Side chains at the interface of a minibinder and a DUF3237 protein

The target was a DUF3237 domain-containing protein from Halobacillus. Its binding site combined a face of beta strands, bearing aromatic side chains and an arginine, with neighbouring loops, mostly near the start of the chain.

The target sequence: MSRTISRGNNLIFHTDPGGQTIRAGKWVDVTKSYPDGINVSPFYTIRVFGGNRVVSEGPVTFKLIMKIDQVSFLMLDTITVSPGEQFTKTYDVPGTGLAIKAEADVGGGIDAVDVAVFGYKF

The starting binder, 68 residues long: DEDEYDLSDEQFDVVEEIRAEAIKLGLSEYDVEFVINNAAHQFEKSGESKEEVRDFAKIMIDHFAKNQ

Co-folded model of the target and the binder:
Amino acid sequence: MSRTISRGNNLIFHTDPGGQTIRAGKWVDVTKSYPDGINVSPFYTIRVFGGNRVVSEGPVTFKLIMKIDQVSFLMLDTITVSPGEQFTKTYDVPGTGLAIKAEADVGGGIDAVDVAVFGYKF
Amino acid sequence: DEDEYDLSDEQFDVVEEIRAEAIKLGLSEYDVEFVINNAAHQFEKSGESKEEVRDFAKIMIDHFAKNQ
């Protein structure tokens, strides 16, 4: 027998609960399963949570890129987060797709990050 | 439009535990909504570890609590 939780506004995207790993000096496309970015066109506002796990060995830089159309992109933000720190920011949506990339500093070994994105239609 | 997450009894109990902790720490309804929807979605998407879902939620809760 199942129990239910009502969906509120929309959770659009999250990393796996164990997080996304990044090796030192590398970057990953956190939203790579969405080649055109996560579809944010239904929302006027989005909220992005990003965190760098305490076990990470160095800072991580998140790049938030808004896809306006097939060839037009806007850098919404660039945020660098130390191990054990997080950010949450709200953005007006000027486009259709959100891509999130994360880059680990060249030092250290392996970092682990968390991302979640929530959208508001009104 | 009113979609629901279908959870097992055990998963639901974890989500409600997370909700209770968020409320206890004084998170706004806005922050609570984000936290619990994330946890529920993580469970529904696949058979995710309860411990990993709790850990992710705790990180979010602690973050929102300190930034009030």

Every structure and binding outcome here came from computation, and none was measured. The binder laid its opening loop alongside target residues R3 to R7 and set its second and third helices across the strands. Each mutant was made from the best design so far, the incumbent, and compared with it.

The first mutant changed E to Y at position 4 and F to M at position 34. Binder E4, in the opening loop, had hydrogen-bonded to target T4, while F34, in helix 2, had nestled among target L11, R47, F49 and A116 to F118. Set against the incumbent, its predicted binding was far inferior. No reliable pose emerged. Losing a broad ring from that largely hydrophobic patch was a plausible cause, though it was not tested alone.

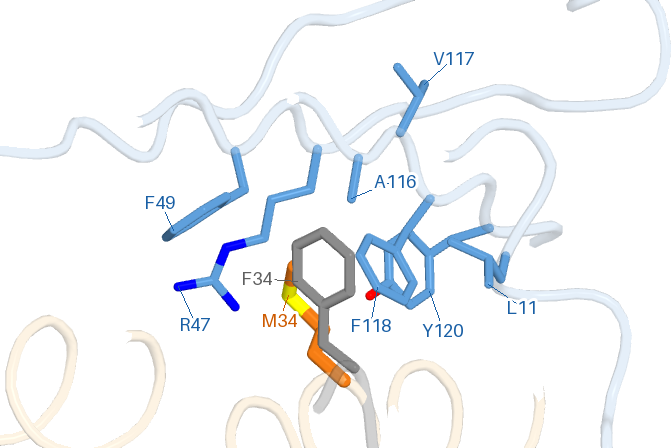
F to M at position 34, with the old side chain gray, the new one orange, and target residues including F49 and F118 blue. In every panel, a dashed line is a polar contact in that particular model; a bond that most other predictions lack is treated as absent in the text.

Next came E to W at position 44 and H to K at position 63. Binder E44, in helix 2, had formed a salt bridge with target R7; H63, in helix 3, had touched target F49, Q86 and F87 and hydrogen-bonded to T88. Honestly, this looked like a large step backward in the prediction. The binder could not be placed with confidence, perhaps because tryptophan cannot pair charges, or because lysine lacks histidine's flat ring.

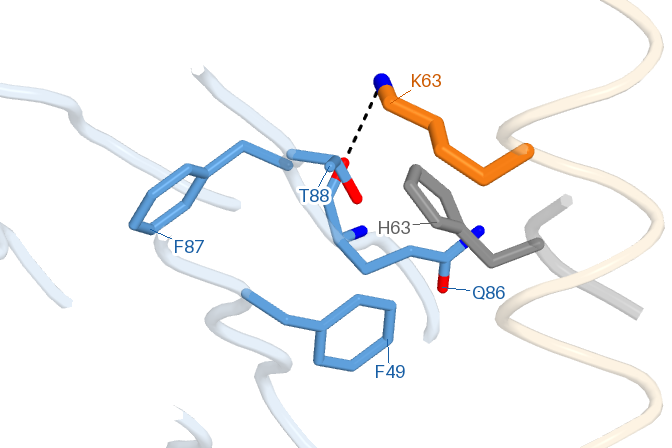
H to K at position 63, beside target F49, Q86, F87 and T88.

Y to I at position 5 came with V to M at position 15, in helix 1. Both original residues had touched target I5, and binder Y5 had also met target R7. This binder was a far weaker predicted hit than the incumbent. Its pose was uncertain; either change may have spoiled the fit around target I5.

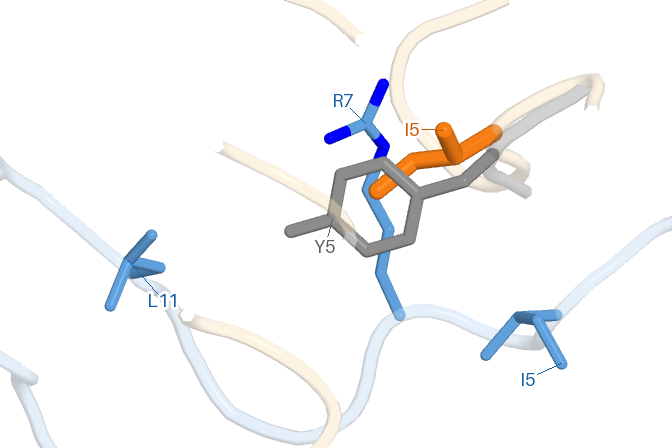
Y to I at position 5, overlaid on the earlier pose near target I5, R7 and L11.

Another mutant paired Y to I at position 30 with I to Y at position 59. Binder Y30, in helix 2, had rested against target R47 and Y120, and I59, in helix 3, against target Q86. This form was predicted to grip far less tightly. With no dependable structure, the two mutations' effects could not be traced.

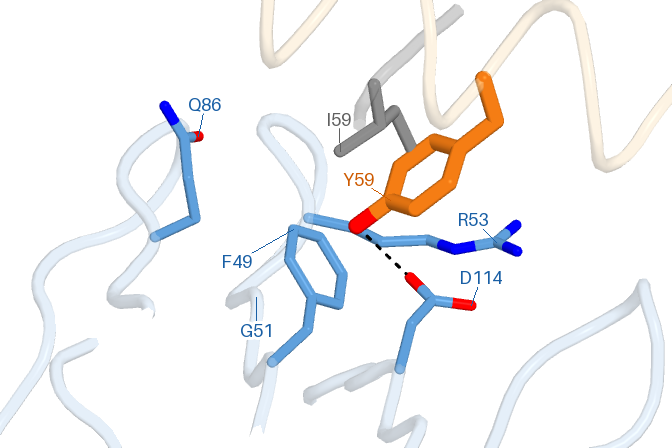
I to Y at position 59, near target F49, R53, Q86 and D114.

F to N at position 56 stood alone. This helix 3 phenylalanine had lain against target P17, F49 and D114. Checked in silico, it looked like a major downgrade. No convincing complex formed, suggesting that a small polar amide could not replace the ring's broad nonpolar surface.

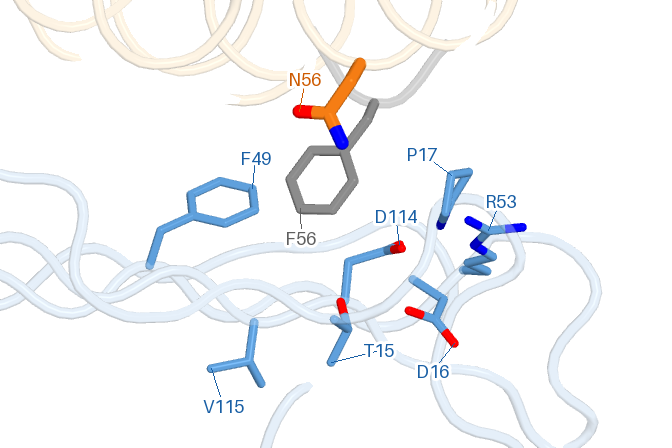
F to N at position 56, near target P17, F49 and D114.

Then came D to E at position 13 and F to N at position 64. Binder D13, in helix 1, had made no lasting contact, whereas F64, in helix 3, had leaned on target R47 and T88. Compared with the incumbent, computed binding was much poorer. The pose was unresolved, and the lost ring seemed a likelier cause than the lengthened acid.

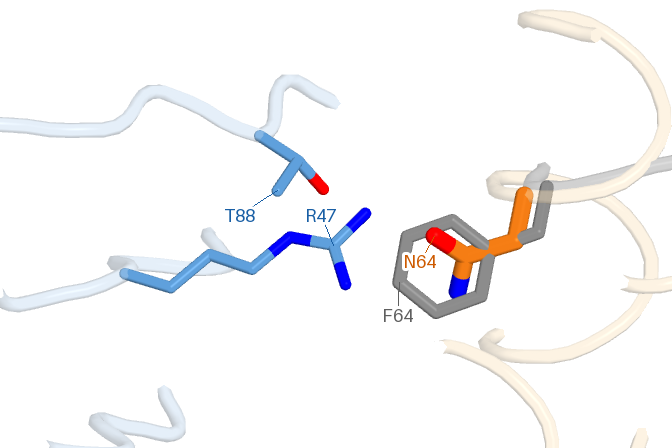
F to N at position 64, overlaid on the earlier pose beside target R47 and T88.

Within helix 2, Y to W at position 30 joined Q to I at position 42. The tyrosine had touched target R47 and Y120, the glutamine target H14 and P17. Frankly, the modelled mutant looked like a big setback. Both replacements kept those partners, and W30 added a hydrogen bond to target Y120. Elsewhere, binder E33 lost target F118 and binder F56 lost target F49, hinting at a shifted fit, though this hardly explained so large a drop.

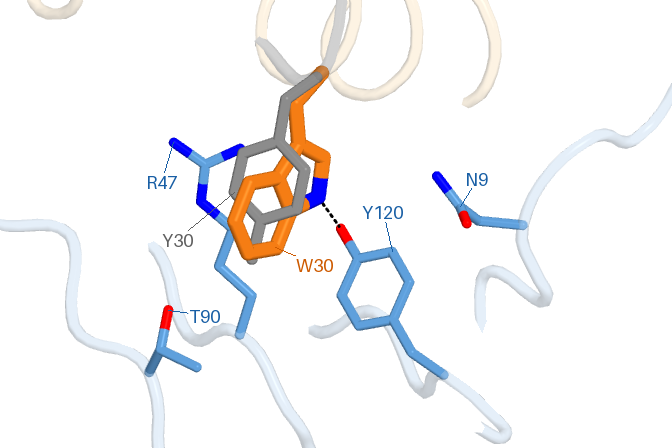
Y to W at position 30, near target R47 and Y120.

In helix 3, F to D at position 56 accompanied H to K at position 63. Both original rings had touched target F49, among other partners. The result was a much weaker computed hit than the incumbent. It had no trustworthy pose. As with asparagine, position 56 lost nonpolar surface, and aspartate might also have repelled target D114; the lysine's share remained unknown.

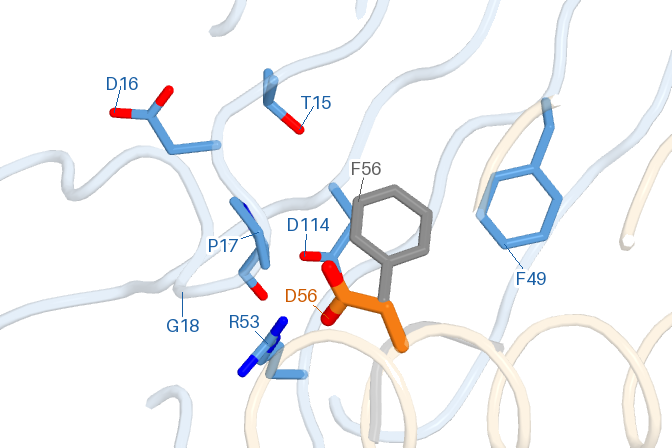
F to D at position 56, overlaid on the earlier pose near target P17, F49 and D114.

The next pair was L to Y at position 7 and V to Y at position 53. Binder L7, in the opening loop, had shared a backbone hydrogen bond with target R3, and V53, in helix 3, had touched target P17. This form was expected to hold the target far more loosely. Its placement was unclear, and either tyrosine may have been too bulky.

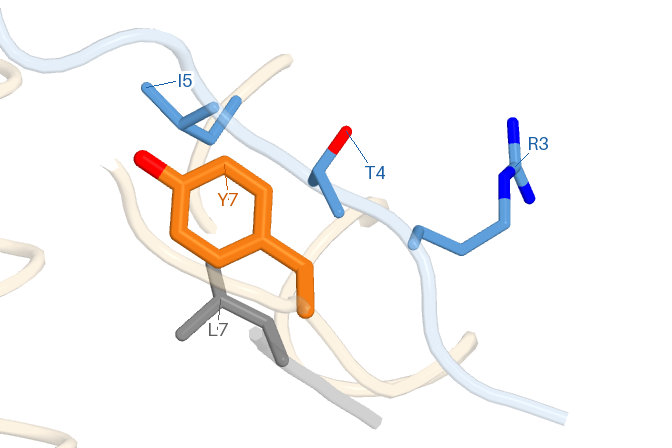
L to Y at position 7, overlaid on the earlier pose beside target R3, T4 and I5.

L to R at position 7 then changed that backbone partner of target R3 by itself. In silico, it looked like a severe downgrade. No firm pose was found. Arginine can make the same backbone bond, so the side chain probably mattered: leucine may have supported the loop's shape in a way the replacement could not.

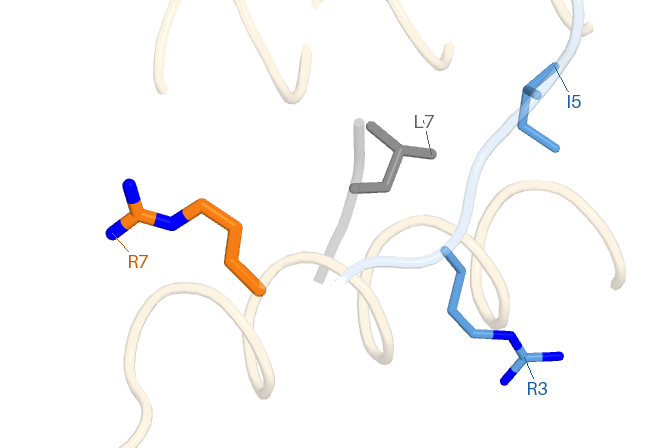
L to R at position 7, overlaid on the earlier pose beside target R3 and I5.

N to Q at position 37 lengthened a helix 2 amide that had touched target F118 and hydrogen-bonded to the backbone of target G8. Set against the incumbent, its predicted binding was superior, and it became the new incumbent. Q37 kept the F118 contact but lost the hydrogen bond. Binder Y5 gained target S6, while binder L7 lost its bond to target R3 and binder F56 lost target F49. The binder may have settled differently, but these contacts did not clearly explain the gain.

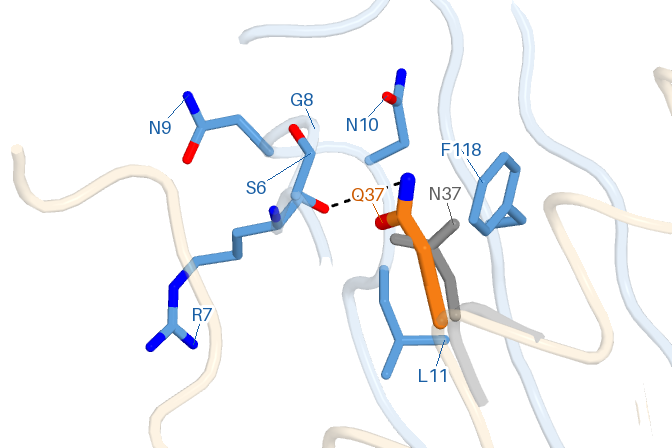
N to Q at position 37, near target G8, L11 and F118.

On that background came Y to F at position 5 and F to V at position 64. Binder Y5 had run along target I5, S6 and R7, and F64 had met target R47 and T88. Honestly, the prediction looked like a long step backward. No reliable complex emerged. The missing hydroxyl could have mattered, although this was another poor result after removing the ring at 64.

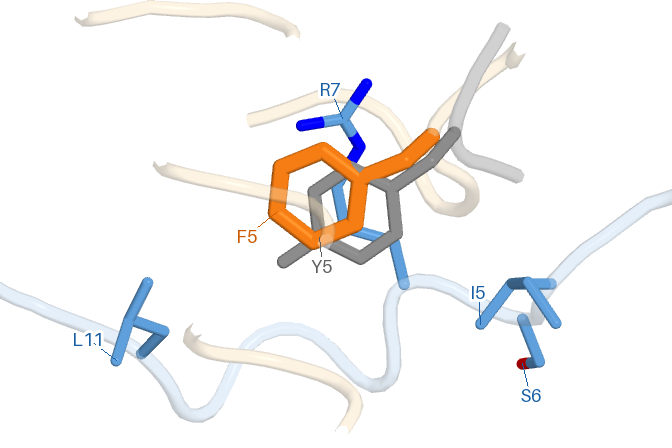
Y to F at position 5, overlaid on the earlier pose near target I5, S6 and R7.

Y to N at position 30 was combined with Q to W at position 37. The tyrosine had contacted target R47 and Y120, the glutamine target F118. This binder ranked as a far weaker predicted hit. It could not be positioned reliably; tryptophan may have crowded the nearby target loop, or asparagine offered too little reach.

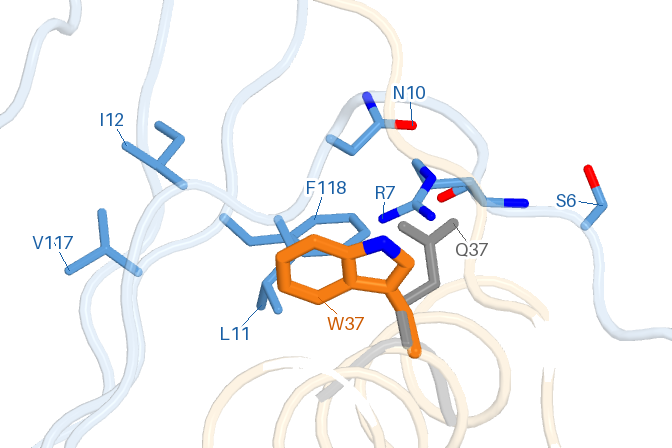
Q to W at position 37, overlaid on the earlier pose near target R7, L11 and F118.

E to Y at position 4 returned, now with E to K at position 52. Binder E4 had touched target T4, and E52, in helix 3, target P17 and G18. This form was predicted to grip more tightly, and both mutations were carried forward. Y4 lay against target T4 and S6 and made a backbone hydrogen bond to target R7, while K52 kept the old contacts. Extra loop packing or less negative charge near target D16 might have helped. The result also pointed to methionine 34 as the first mutant's likely problem.

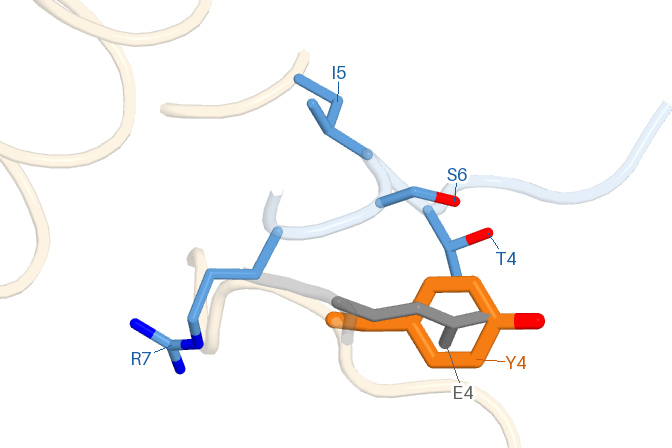
E to Y at position 4, alongside target T4, I5, S6 and R7.

Next were Y to E at position 30 and N to V at position 38, both in helix 2. By then the tyrosine rested only on target Y120, and the asparagine merely grazed target L11, H14 and A116. Checked in silico, the pair looked like an upgrade, and the mutant became the incumbent. E30 formed a salt bridge with target R47 and a hydrogen bond to Y120. V38 settled against target H14, and binder Q37 reached target R7 and L11, although binder Y4 lost its bond to R7. Charge pairing and compact packing were both plausible contributors, and neither was isolated.

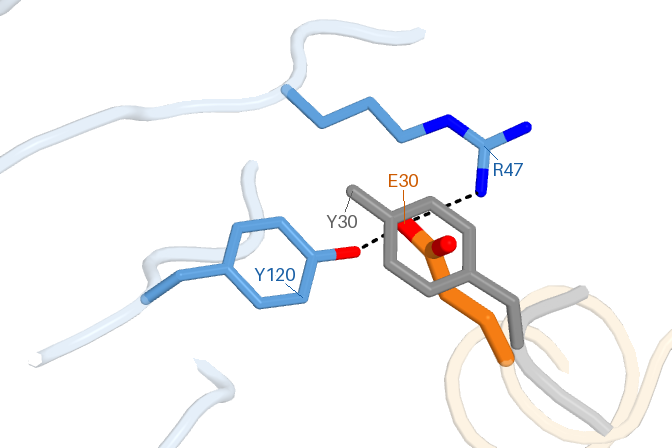
Y to E at position 30, beside target R47 and Y120.

E to G at position 48 came with V to P at position 53. Both original residues had touched target P17, and binder E48, in a loop, had sat near the similarly charged target D16. Against the incumbent, predicted binding was about the same, so neither mutation was kept. G48 made no lasting contact, while P53 still met target P17. Relief of repulsion may have offset lost packing.

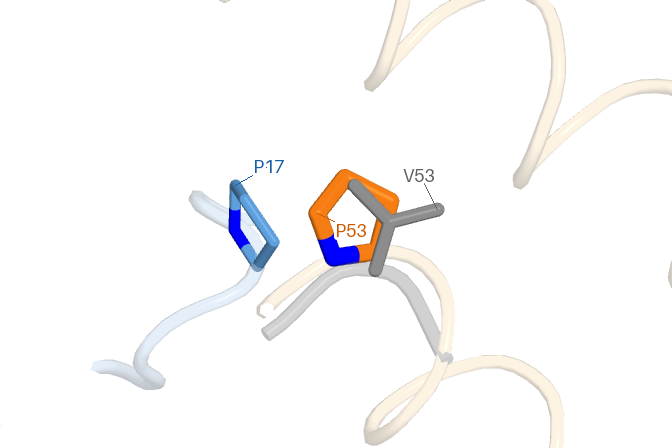
V to P at position 53, beside target P17.

V to L at position 38 enlarged a side chain that had rested on target H14. Frankly, the modelled mutant looked like a step backward. Leucine still touched H14, but binder E33, F34 and Q37 lost packing against target F118, V117 and R7, respectively. The longer side chain perhaps nudged helix 2 out of place.

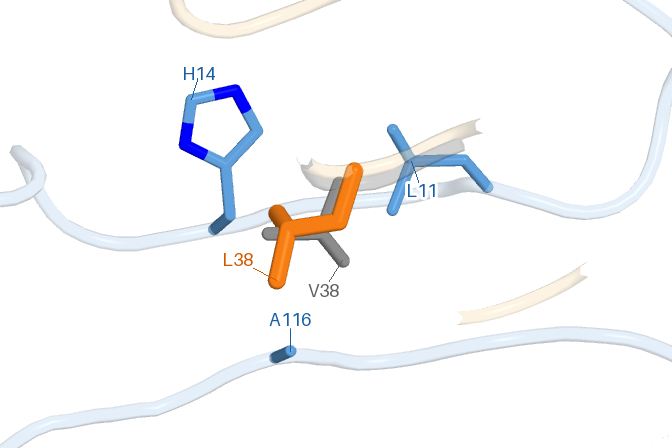
V to L at position 38, near target L11, H14 and A116.

F to V at position 34 was paired with F to K at position 56. Binder F34 had covered target R47, F49 and A116 to F118, and F56 had met target P17 and D114. This was a far weaker computed hit than the incumbent. V34 reached only target F118. K56 kept its neighbours and added hydrogen bonding to target T15, while contacts shifted around the binder's opening loop and first helix. The new polar bonds apparently could not make up for the missing rings.

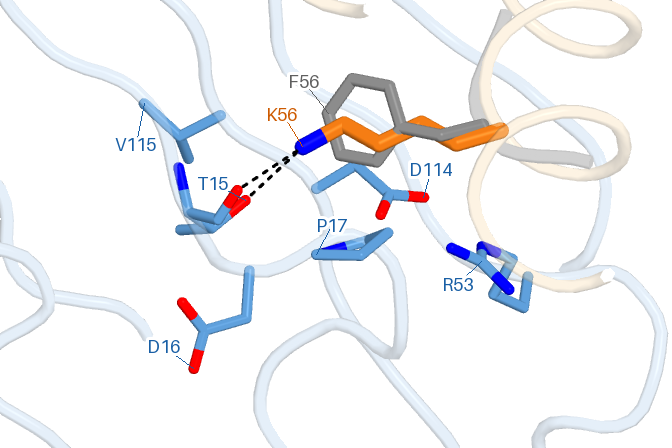
F to K at position 56, near target T15, P17 and D114.

V to F at position 53 put a ring where valine had touched target P17. This form was predicted to grip less tightly. F53 still met P17, but binder Q37 left target R7 and bonded to the backbone of G8. The added bulk found no new partner and may have displaced the binder, consistent with the earlier mutant carrying tyrosine here.

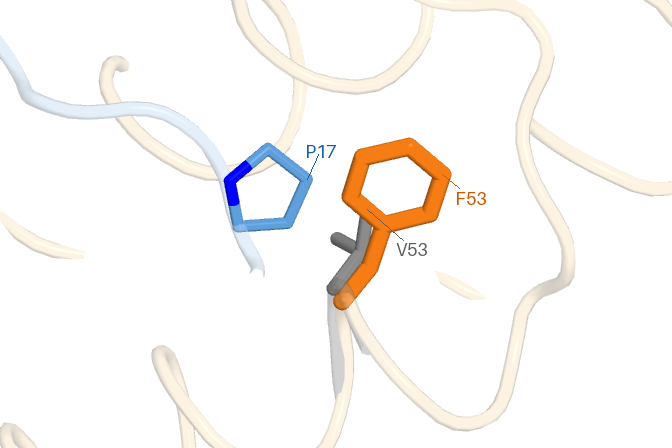
V to F at position 53, beside target P17.

The best design overall therefore carried E to Y at position 4, Y to E at position 30, N to Q at position 37, N to V at position 38 and E to K at position 52. Its predicted binding was far better than the starting design's, and its interface was modelled with confidence.

Its sequence: DEDYYDLSDEQFDVVEEIRAEAIKLGLSEEDVEFVIQVAAHQFEKSGESKEKVRDFAKIMIDHFAKNQ

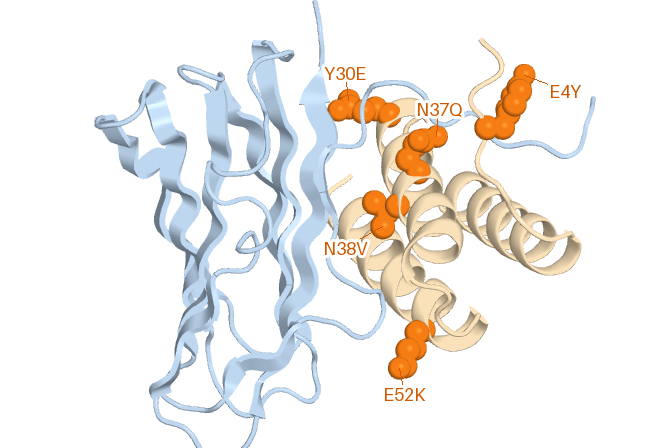
The final complex, with the target pale blue, the binder pale orange and side chains that differ from the start as orange spheres.

So what did this target want? The predictions favored rings over its strands and adjoining loop: binder F34 on the patch around target F49 and F118, F56 against target P17, and H63 and F64 near target T88. Every mutant that removed one fared far worse, though only position 56 was tested alone. Along target R3 to R7, they favored a binder loop with tyrosines at 4 and 5 and leucine retained at 7.

Around those rings, the preferred design set acids against arginines: binder E30 and D31 at target R47, D3 and E44 at target R7, and D9 and D13 at target R3. Glutamine was preferred to asparagine at binder position 37, whereas Y4, E30, V38 and K52 each entered as half of a pair. Finally, the predictions favored compact side chains at binder positions 38 and 53, facing target H14 and P17. They argued against adding bulk at those two positions, and against trading the central rings for small or charged side chains, even when new hydrogen bonds appeared.